Interviewer: The target is a periplasmic copper-binding protein from Pseudomonadota: MVKGEVKKIDEPAGKITMKHGPIKNLDMDEDGMTMVFRVQDPAMLKQVKVGDKVQFQAERATAGITVTKIEKQK

The starting antibody Fv, with heavy (HC) and light (LC) chains each numbered sequentially, is: VH: EVQLVESGGGLVQPGRSLRLSCTASGFTFSDYIMDWVRQAPGKGLEWVAEIEKKSKGYHTEYAESVKGRFTISRDDSKSIVYLQMNSLRTEDTALYYCTRGKLSEEYPGLYYGLGVWGKGTTVTVSS VL: DIQMTQSPSSVSASVGDRVTITCRASQSVLKFLNWYQQKPGKAPKLLIYKASNLQSGVPSRFSGSGSGTDFTLTISSLQPEDFASYFCQQDLFIGITFGGGTKVEME

Modelled complex:
């Protein structure tokens, strides 16, 4: 699971922007990077709000990165 | 041997539709994400669309320039990826390549670039 | 969208020359930068993935370096078969973005 902070939610587009820690399974070792992710299930966007501290899992395709699991930390 | 063979290109008028096909062989097609990339005459490369494998729900993504007009799909039983192109415009004139991502050997499910390309099929949109 | 800017747009060189091509990203792509070679009338061919890794079958005279926003492709001793166009491409952000290309041509 990767630590993140929700910065923006775009429900119509199925996208979430997060400042996040390293994502080791994606060969991403930088901390504190902010990125836009697709979500695998649109219902995930209803479970969080801007400012939330979260844990998430993600996968990468050649055209982007998709969140496959997300949950609030607090 | 790994092969991707595109077909379905041709000359069409603006506003018309065309369906491209890409037949894959020599690898387990259902394990791979597939993309379309186009190249206008004398120009650079432009990514068009991507479709995920079945285990990821066949999720699709499109370039803004084609969103709403083009639809990527696949038939894993035939090892074919399709590009349905509606409402064609002159700026869609290009050689259309079918591509397969390069799988990482170290990170399961990760891709680094487009490792396999077909020869392309030409689409010309002209009055 | 992330913009990829290549320079130079073309270079004239002789067999045996060292050729350097640069690619700049409008924001950091970390190391998720790939290089392709395209000969006239042919499909592109992946040369370098993840900034510096040679694709299988690519000669060792090709090398890539850089991270973040600035990347370099180097051909240490140009061969006759290396006259071609070269493209960089990022695959970190949603949407694949290619550079505009660099044509390497015979002097």
């Amino acid at each position: 699971m990767v630590k993140g902070e929700v910065k923006k939610i775009d429900e119509p587009a199925g996208k979430i922007t997060m400042k996040h820690g390293p994502i080791k399974n994606l060969d991403m070792d930088e901390d504190g990077m902010t990125m836009v992710f697709r979500v695998q299930d649109p219902a995930m966007l209803k479970q969080v709000k801007v400012g939330d501290k979260v844990q998430f899992q993600a996968e990468r395709a050649t055209a982007g990165i998709t969140v496959t699991k997300i949950e609030k930390q607090k | 041997e790994v092969q991707l063979v595109e077909s379905g290109g041709g000359l069409v008028q603006p506003g018309r539709s065309l369906r491209l096909s890409c037949t894959a062989s020599g690898f387990t097609f259902s394990d791979y994400i597939m993309d379309w990339v186009r190249q206008a005459p004398g120009k650079g490369l432009e990514w068009v669309a991507e479709i995920e494998k079945k285990s990821k729900g066949y999720h699709t993504e499109y370039a803004e320039s084609v969103k709403g007009r083009f639809t990527i799909s696949r038939d894993d039983s035939k090892s074919i990826v399709y590009l349905q192109m509606n409402s064609l415009r002159t700026e869609d004139t290009a050689l259309y390549y079918c591509t397969r991502g390069k799988l990482s050997e170290e990170y399961p499910g990760l891709y680094y670039g487009l490792g396999v390309w077909g020869k392309g099929t030409t689409v010309t949109v002209s009055s | 969208d992330i913009q990829m800017t290549q320079s130079p747009s073309s270079v004239s060189a002789s067999v045996g020359d060292r050729v350097t091509i640069t690619c700049r990203a409008s924001q950091s792509v970390l190391k998720f930068l790939n290089w392709y070679q395209q000969k006239p009338g042919k499909a592109p061919k992946l040369l370098i993935y993840k900034a510096s890794n040679l694709q299988s079958g690519v000669p060792s005279r090709f090398s890539g370096s850089g991270s973040g926003t600035d990347f370099t492709l180097t051909i240490s001793s140009l061969q006759p078969e290396d006259f071609a166009s070269y493209f960089c491409q990022q695959d970190l952000f949603i949407g694949i973005t290619f550079g505009g290309g660099t044509k390497v041509e015979m002097e």

All structures and binding effects here are predictions, and none is a measurement.

Could LC Gly95→Met cost the binder some of its grip on the target?

Designer: Yes, the predicted grip loosens. LC Gly95, in CDR-L3, makes a backbone-to-backbone hydrogen bond with target Ala63. The methionine design has no reliable pose, so I can only infer that such a close approach leaves little room for a side chain. The starting design remains our template, the best so far.

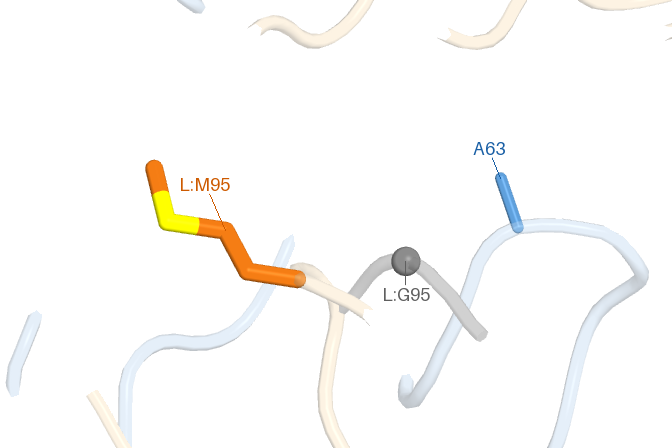
LC Gly95→Met beside target Ala63, with the old residue gray, the new one orange and the target blue. Throughout, dashed lines are the polar contacts of just the one model drawn; the text counts only contacts that most of the models share.

Interviewer: Does HC Glu50→Leu help or hurt?

Designer: It hurts predicted binding. In CDR-H2, HC Glu50 forms a salt bridge with target Arg38 and hydrogen bonds to target Thr62 and the Ala63 backbone. Leucine's side chain can do none of this and finds no lasting contact. The bond from HC Asp35 to target Thr62 goes too, as does HC Trp47's packing against target Ala63. Glutamate stays.

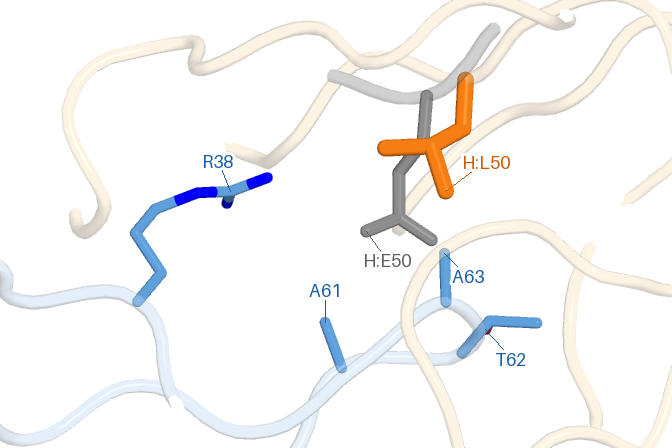
HC Glu50→Leu with target Arg38, Ala61, Thr62 and Ala63.

Interviewer: Does LC Phe93→His weaken or strengthen binding?

Designer: It strengthens it in the prediction. Phenylalanine at this CDR-L3 position rests against target Met33, whereas histidine lies against target Met35. Next door, LC Ile94 gains contact with target Arg38, while HC contacts around target Thr62 are both gained and lost. The smaller, more polar ring may let the loop settle better. This becomes the template.

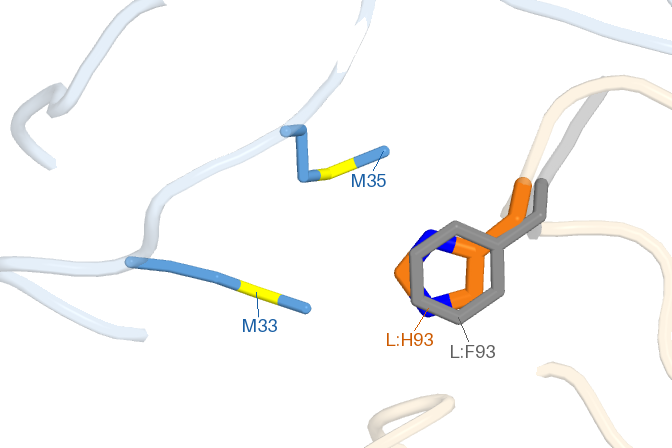
LC Phe93→His with target Met33 and Met35.

Interviewer: What does HC Tyr111→Glu/LC Leu92→Asp do to affinity?

Designer: It sharply reduces predicted affinity. In the template, the backbone of HC Tyr111 in CDR-H3 bonds to target Arg60, and LC Leu92 nestles against target Met28 and Met35. No trustworthy pose emerges for the mutant. Putting a charge against two methionines is plausibly costly, but I cannot separate the mutations, and neither is kept.

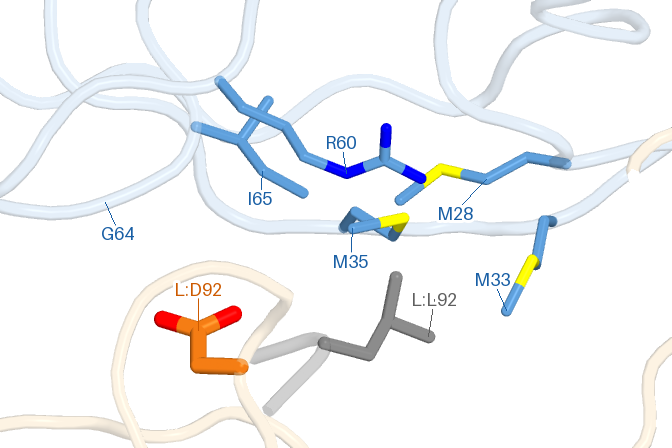
LC Leu92→Asp with target residues including Met28, Met33, Met35 and Arg60.

Interviewer: Tell me whether HC Gly57→Asn raises, lowers or preserves binding.

Designer: It preserves modelled binding. This CDR-H2 glycine has no consistent contact with the target, and asparagine only grazes target Gln40. The position seems peripheral enough to accept a small polar side chain without profiting from it. The template is unchanged.

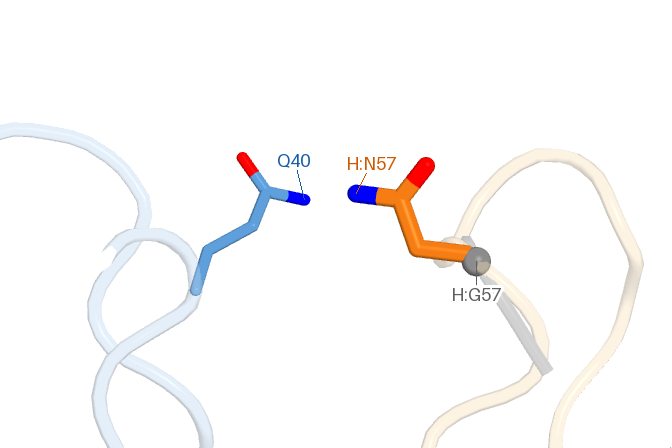
HC Gly57→Asn with target Gln40.

Interviewer: Could HC Ile33→Thr/HC Lys56→Gln loosen the grip?

Designer: No, the computed grip stays about as before. HC Ile33, in CDR-H1, sits against target Ala61, while threonine merely brushes it and target Thr62. Glutamine gives up the salt bridge from HC Lys56 in CDR-H2 to target Glu59, keeping only faint contacts. A new bond from HC Glu50 to the target Thr62 backbone may compensate, or the lost contacts may matter little. Neither mutation is carried forward.

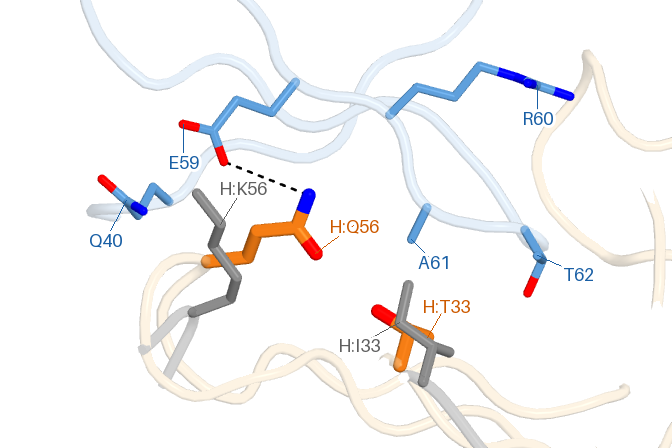
HC Ile33→Thr/HC Lys56→Gln with target Gln40 and Glu59 through Thr62.

Interviewer: Does HC Tyr111→Pro help or hurt?

Designer: It helps, by prediction. Proline keeps the backbone hydrogen bond to target Arg60 and adds packing against target Arg60, Ala61 and Thr62. Its ring restricts the backbone while leaving the carbonyl free to accept a bond, so it may hold CDR-H3 in a shape that suits this stretch. Proline joins the template.

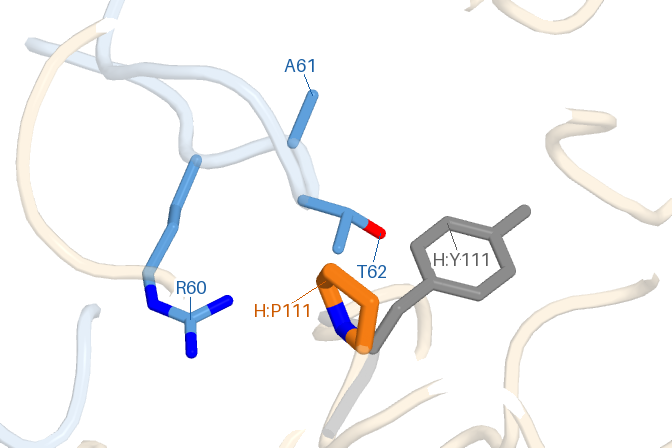
HC Tyr111→Pro with target Arg60, Ala61 and Thr62.

Interviewer: Does HC Ile33→Asp/HC Gly101→Pro weaken or strengthen binding?

Designer: It strengthens predicted binding. Direct contacts explain little: aspartate only skims target Ala61, where isoleucine packs, and the CDR-H3 proline just reaches target Thr62, where glycine has no stable contact. Nearby, however, HC Glu52 gains a salt bridge with target Arg38, and HC Glu50 bonds to the target Thr62 backbone. HC Lys56 trades target Glu59 for the target Arg60 backbone. The benefit may therefore be indirect, and neither mutation can take sole credit. Both enter the template.

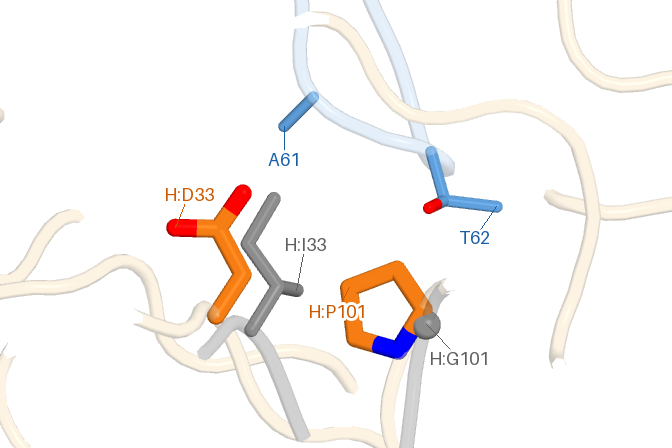
HC Ile33→Asp/HC Gly101→Pro with target Ala61 and Thr62.

Interviewer: What happens to affinity with HC Asp33→Phe/HC Pro111→Thr?

Designer: Computed affinity falls steeply. Phenylalanine leans on target Arg60, and threonine hydrogen bonds to that arginine but lacks proline's packing. The binder's acids change partners: HC Glu52 leaves target Arg38 for Thr62, and HC Glu50 loses its bond to the target Thr62 backbone and pairs with Arg60. Added bulk, a looser loop or both could be responsible. The template stands.

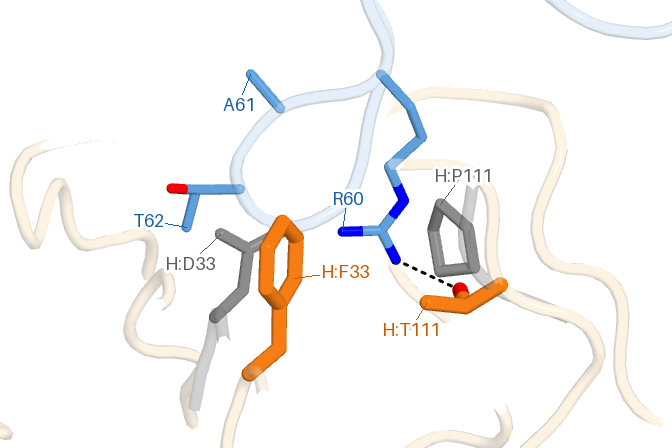
HC Asp33→Phe/HC Pro111→Thr with target Arg60, Ala61 and Thr62.

Interviewer: Say whether LC Ile94→His raises, lowers or preserves binding.

Designer: It lowers expected binding. This CDR-L3 isoleucine spans Lys15, Val36 and Arg38 on the target's strands. Histidine touches and hydrogen bonds to target Lys15 but lets go of the other two. One polar bond apparently cannot replace that broader nonpolar fit, so isoleucine stays.

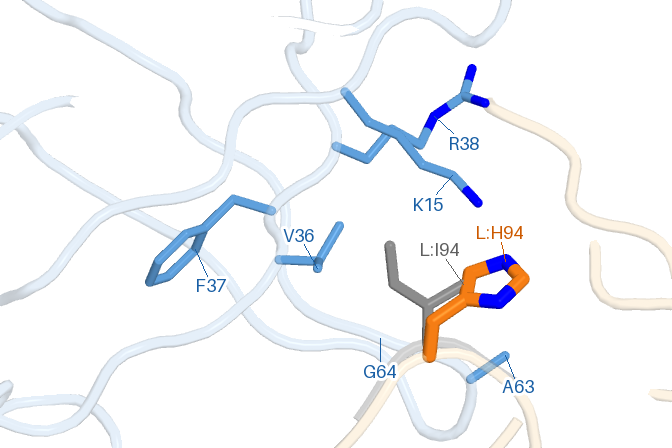
LC Ile94→His with target residues including Lys15, Val36, Phe37 and Arg38.

Interviewer: Could LC His93→Tyr/LC Ile94→Glu cost some grip?

Designer: Yes, the modelled grip loosens. Tyrosine still meets target Met35. Glutamate forms a salt bridge with target Lys15 but, like histidine there, abandons target Val36 and Arg38. HC Pro111 also loses its backbone bond to target Arg60. Either mutation could contribute, and both are left out.

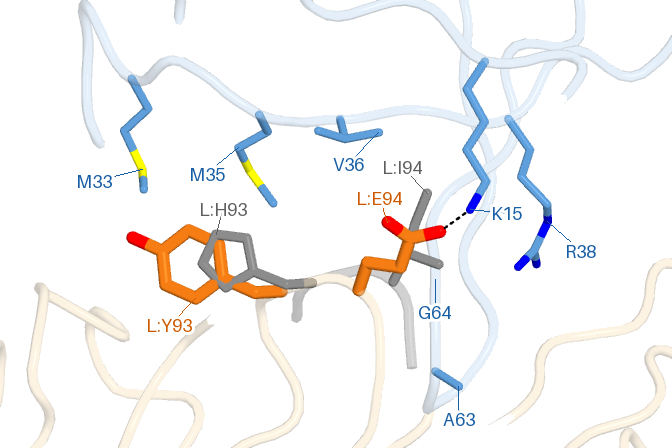
LC His93→Tyr/LC Ile94→Glu with target residues including Lys15, Met35, Val36 and Arg38.

Interviewer: Does HC Asp33→Tyr help or hurt?

Designer: It hurts in the prediction. Aspartate hardly meets the target, whereas tyrosine bonds to the target Arg60 backbone, and HC Lys56 regains its salt bridge with target Glu59. Yet HC Glu52 loses its bridge to target Arg38, and HC Pro111 its bond to target Arg60. That bridge also disappears in the phenylalanine design, suggesting that a large ring here displaces useful neighbours. Aspartate stays.

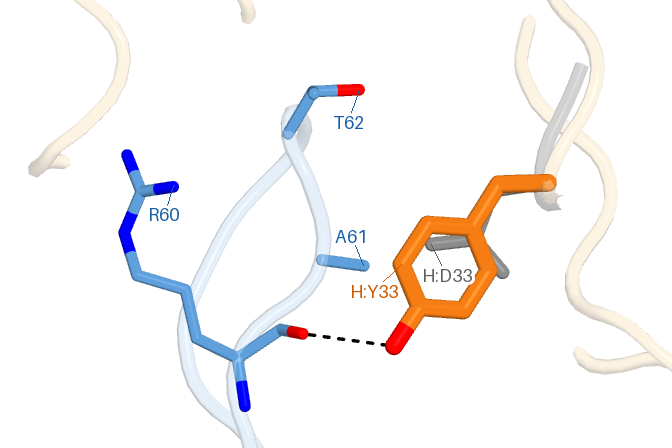
HC Asp33→Tyr with target Arg60, Ala61 and Thr62.

Interviewer: Does LC His93→Tyr alone weaken or strengthen binding?

Designer: It weakens predicted binding. Both rings lie against target Met35, so that contact doesn't explain it. Elsewhere, target Arg60 swaps its bond with the HC Pro111 backbone for one with LC Leu92, and target Asp27 loses HC Tyr112's packing and LC Lys31's salt bridge. Since histidine outdoes both phenylalanine and tyrosine, a smaller ring probably seats the loops better. The template keeps it.

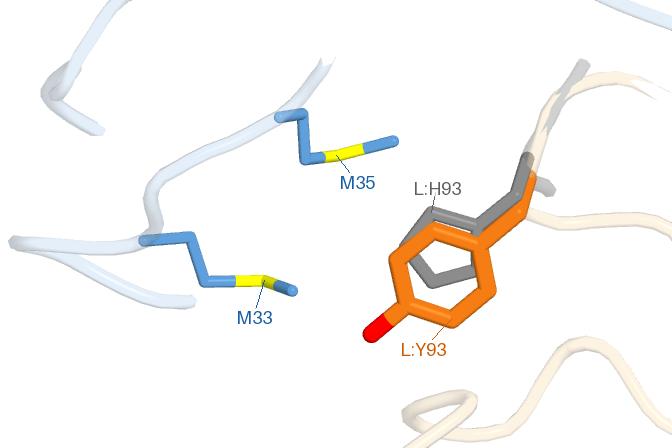
LC His93→Tyr with target Met33 and Met35.

Interviewer: What does LC Leu30→Lys do to affinity?

Designer: It leaves computed affinity about the same. In CDR-L1, leucine touches target Met28, Glu30 and Met33. Lysine retains both methionines, presumably through its long hydrocarbon stem, but loses contact with target Glu30 despite their opposite charges. Leucine remains in the template.

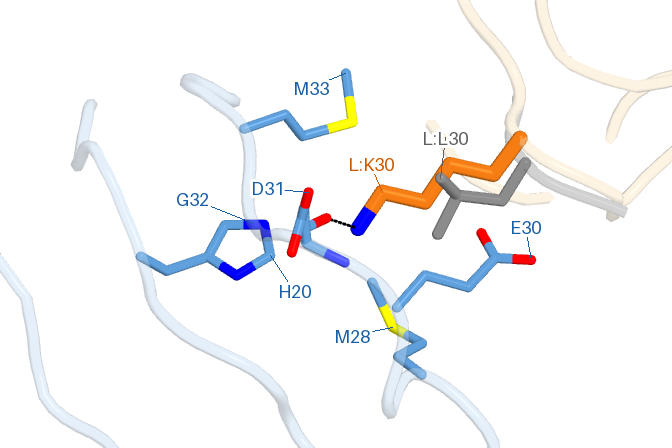
LC Leu30→Lys with target residues including Met28, Glu30, Asp31 and Met33.

Interviewer: Indicate whether LC Leu30→Ile raises, lowers or preserves binding.

Designer: It preserves it, as modelled. Isoleucine covers the same target residues, Met28, Glu30 and Met33, and no other contacts change. This patch seems indifferent to where the side chain branches. The template stays as it is.

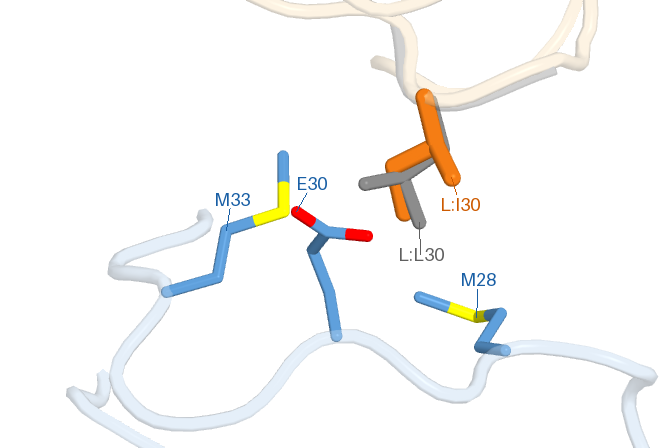
LC Leu30→Ile with target Met28, Glu30 and Met33.

Interviewer: Could HC Glu50→Tyr cost the binder some grip?

Designer: Yes, the predicted grip slackens. Glutamate bonds to the backbones of both target Thr62 and Ala63. Tyrosine keeps only the latter bond while resting against target Ala61 and Ala63, and new bonds from HC Asp33 to target Thr62 apparently don't make up the difference. Together with the leucine result, this suggests that a carboxylate suits this bend in the target. Glutamate is retained.

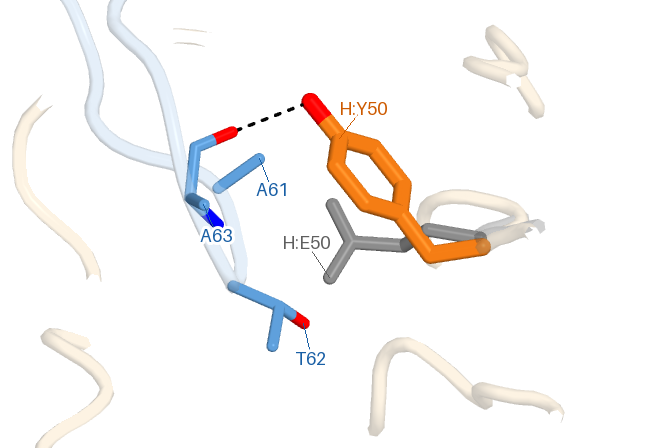
HC Glu50→Tyr with target Ala61, Thr62 and Ala63.

Interviewer: Does HC Tyr107→Arg help or hurt?

Designer: Neither, in the prediction. The CDR-H3 tyrosine lies against target Asp27. Arginine keeps that contact, adds a salt bridge to it and bonds to the target Lys24 backbone. However, LC Lys31 loses its own bridge to target Asp27, so one positive partner may simply replace another. The mutation is not adopted.

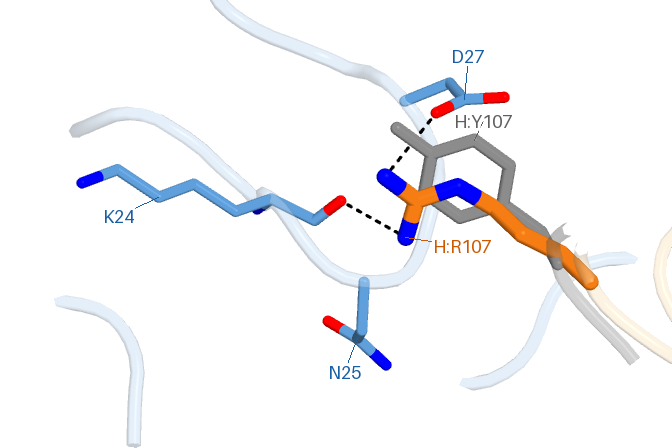
HC Tyr107→Arg with target Lys24, Asn25 and Asp27.

Interviewer: Which design is best overall?

Designer: The one carrying HC Ile33→Asp/HC Gly101→Pro/HC Tyr111→Pro/LC Phe93→His. Its predicted binding is far better than the starting design's, and its interface is modelled with confidence.

Its sequence is: VH: EVQLVESGGGLVQPGRSLRLSCTASGFTFSDYDMDWVRQAPGKGLEWVAEIEKKSKGYHTEYAESVKGRFTISRDDSKSIVYLQMNSLRTEDTALYYCTRPKLSEEYPGLPYGLGVWGKGTTVTVSS VL: DIQMTQSPSSVSASVGDRVTITCRASQSVLKFLNWYQQKPGKAPKLLIYKASNLQSGVPSRFSGSGSGTDFTLTISSLQPEDFASYFCQQDLHIGITFGGGTKVEME

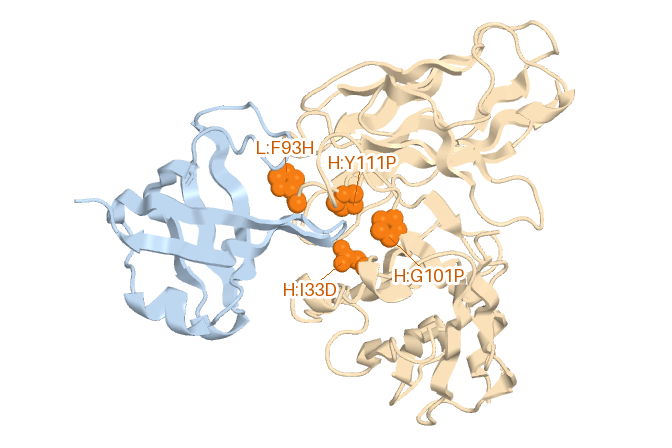
The whole final complex, with the target pale blue, the binder pale orange and side chains that differ from the start as orange spheres.

Interviewer: What does this target want from a binder?

Designer: The predictions favor a close fit around target Arg60 through Ala63. That means glutamate at HC 50 to bond to the target backbone, proline at HC 111 and glycine at LC 95, with HC Asp33 and HC Pro101 favored as a pair. In the best design, acids also meet both target arginines: LC Asp91 at Arg60, and HC Glu52 and HC Glu61 at Arg38.

Alongside, they favor a branched nonpolar residue at LC 94, a compact histidine at LC 93 and probably a hydrophobic LC 92 against the target's methionines. Target Asp27 is already served by LC Lys31, LC Lys50 and HC Tyr112, and an extra positive charge at HC 107 brings no predicted gain. LC 30 and HC 57 tolerate the substitutions tried.

They argue against large rings at HC 33, HC 50 and LC 93, leucine at HC 50, methionine at LC 95, and acids placed together at HC 111 and LC 92. They also disfavor trading LC Ile94's broad packing for a single polar link to target Lys15.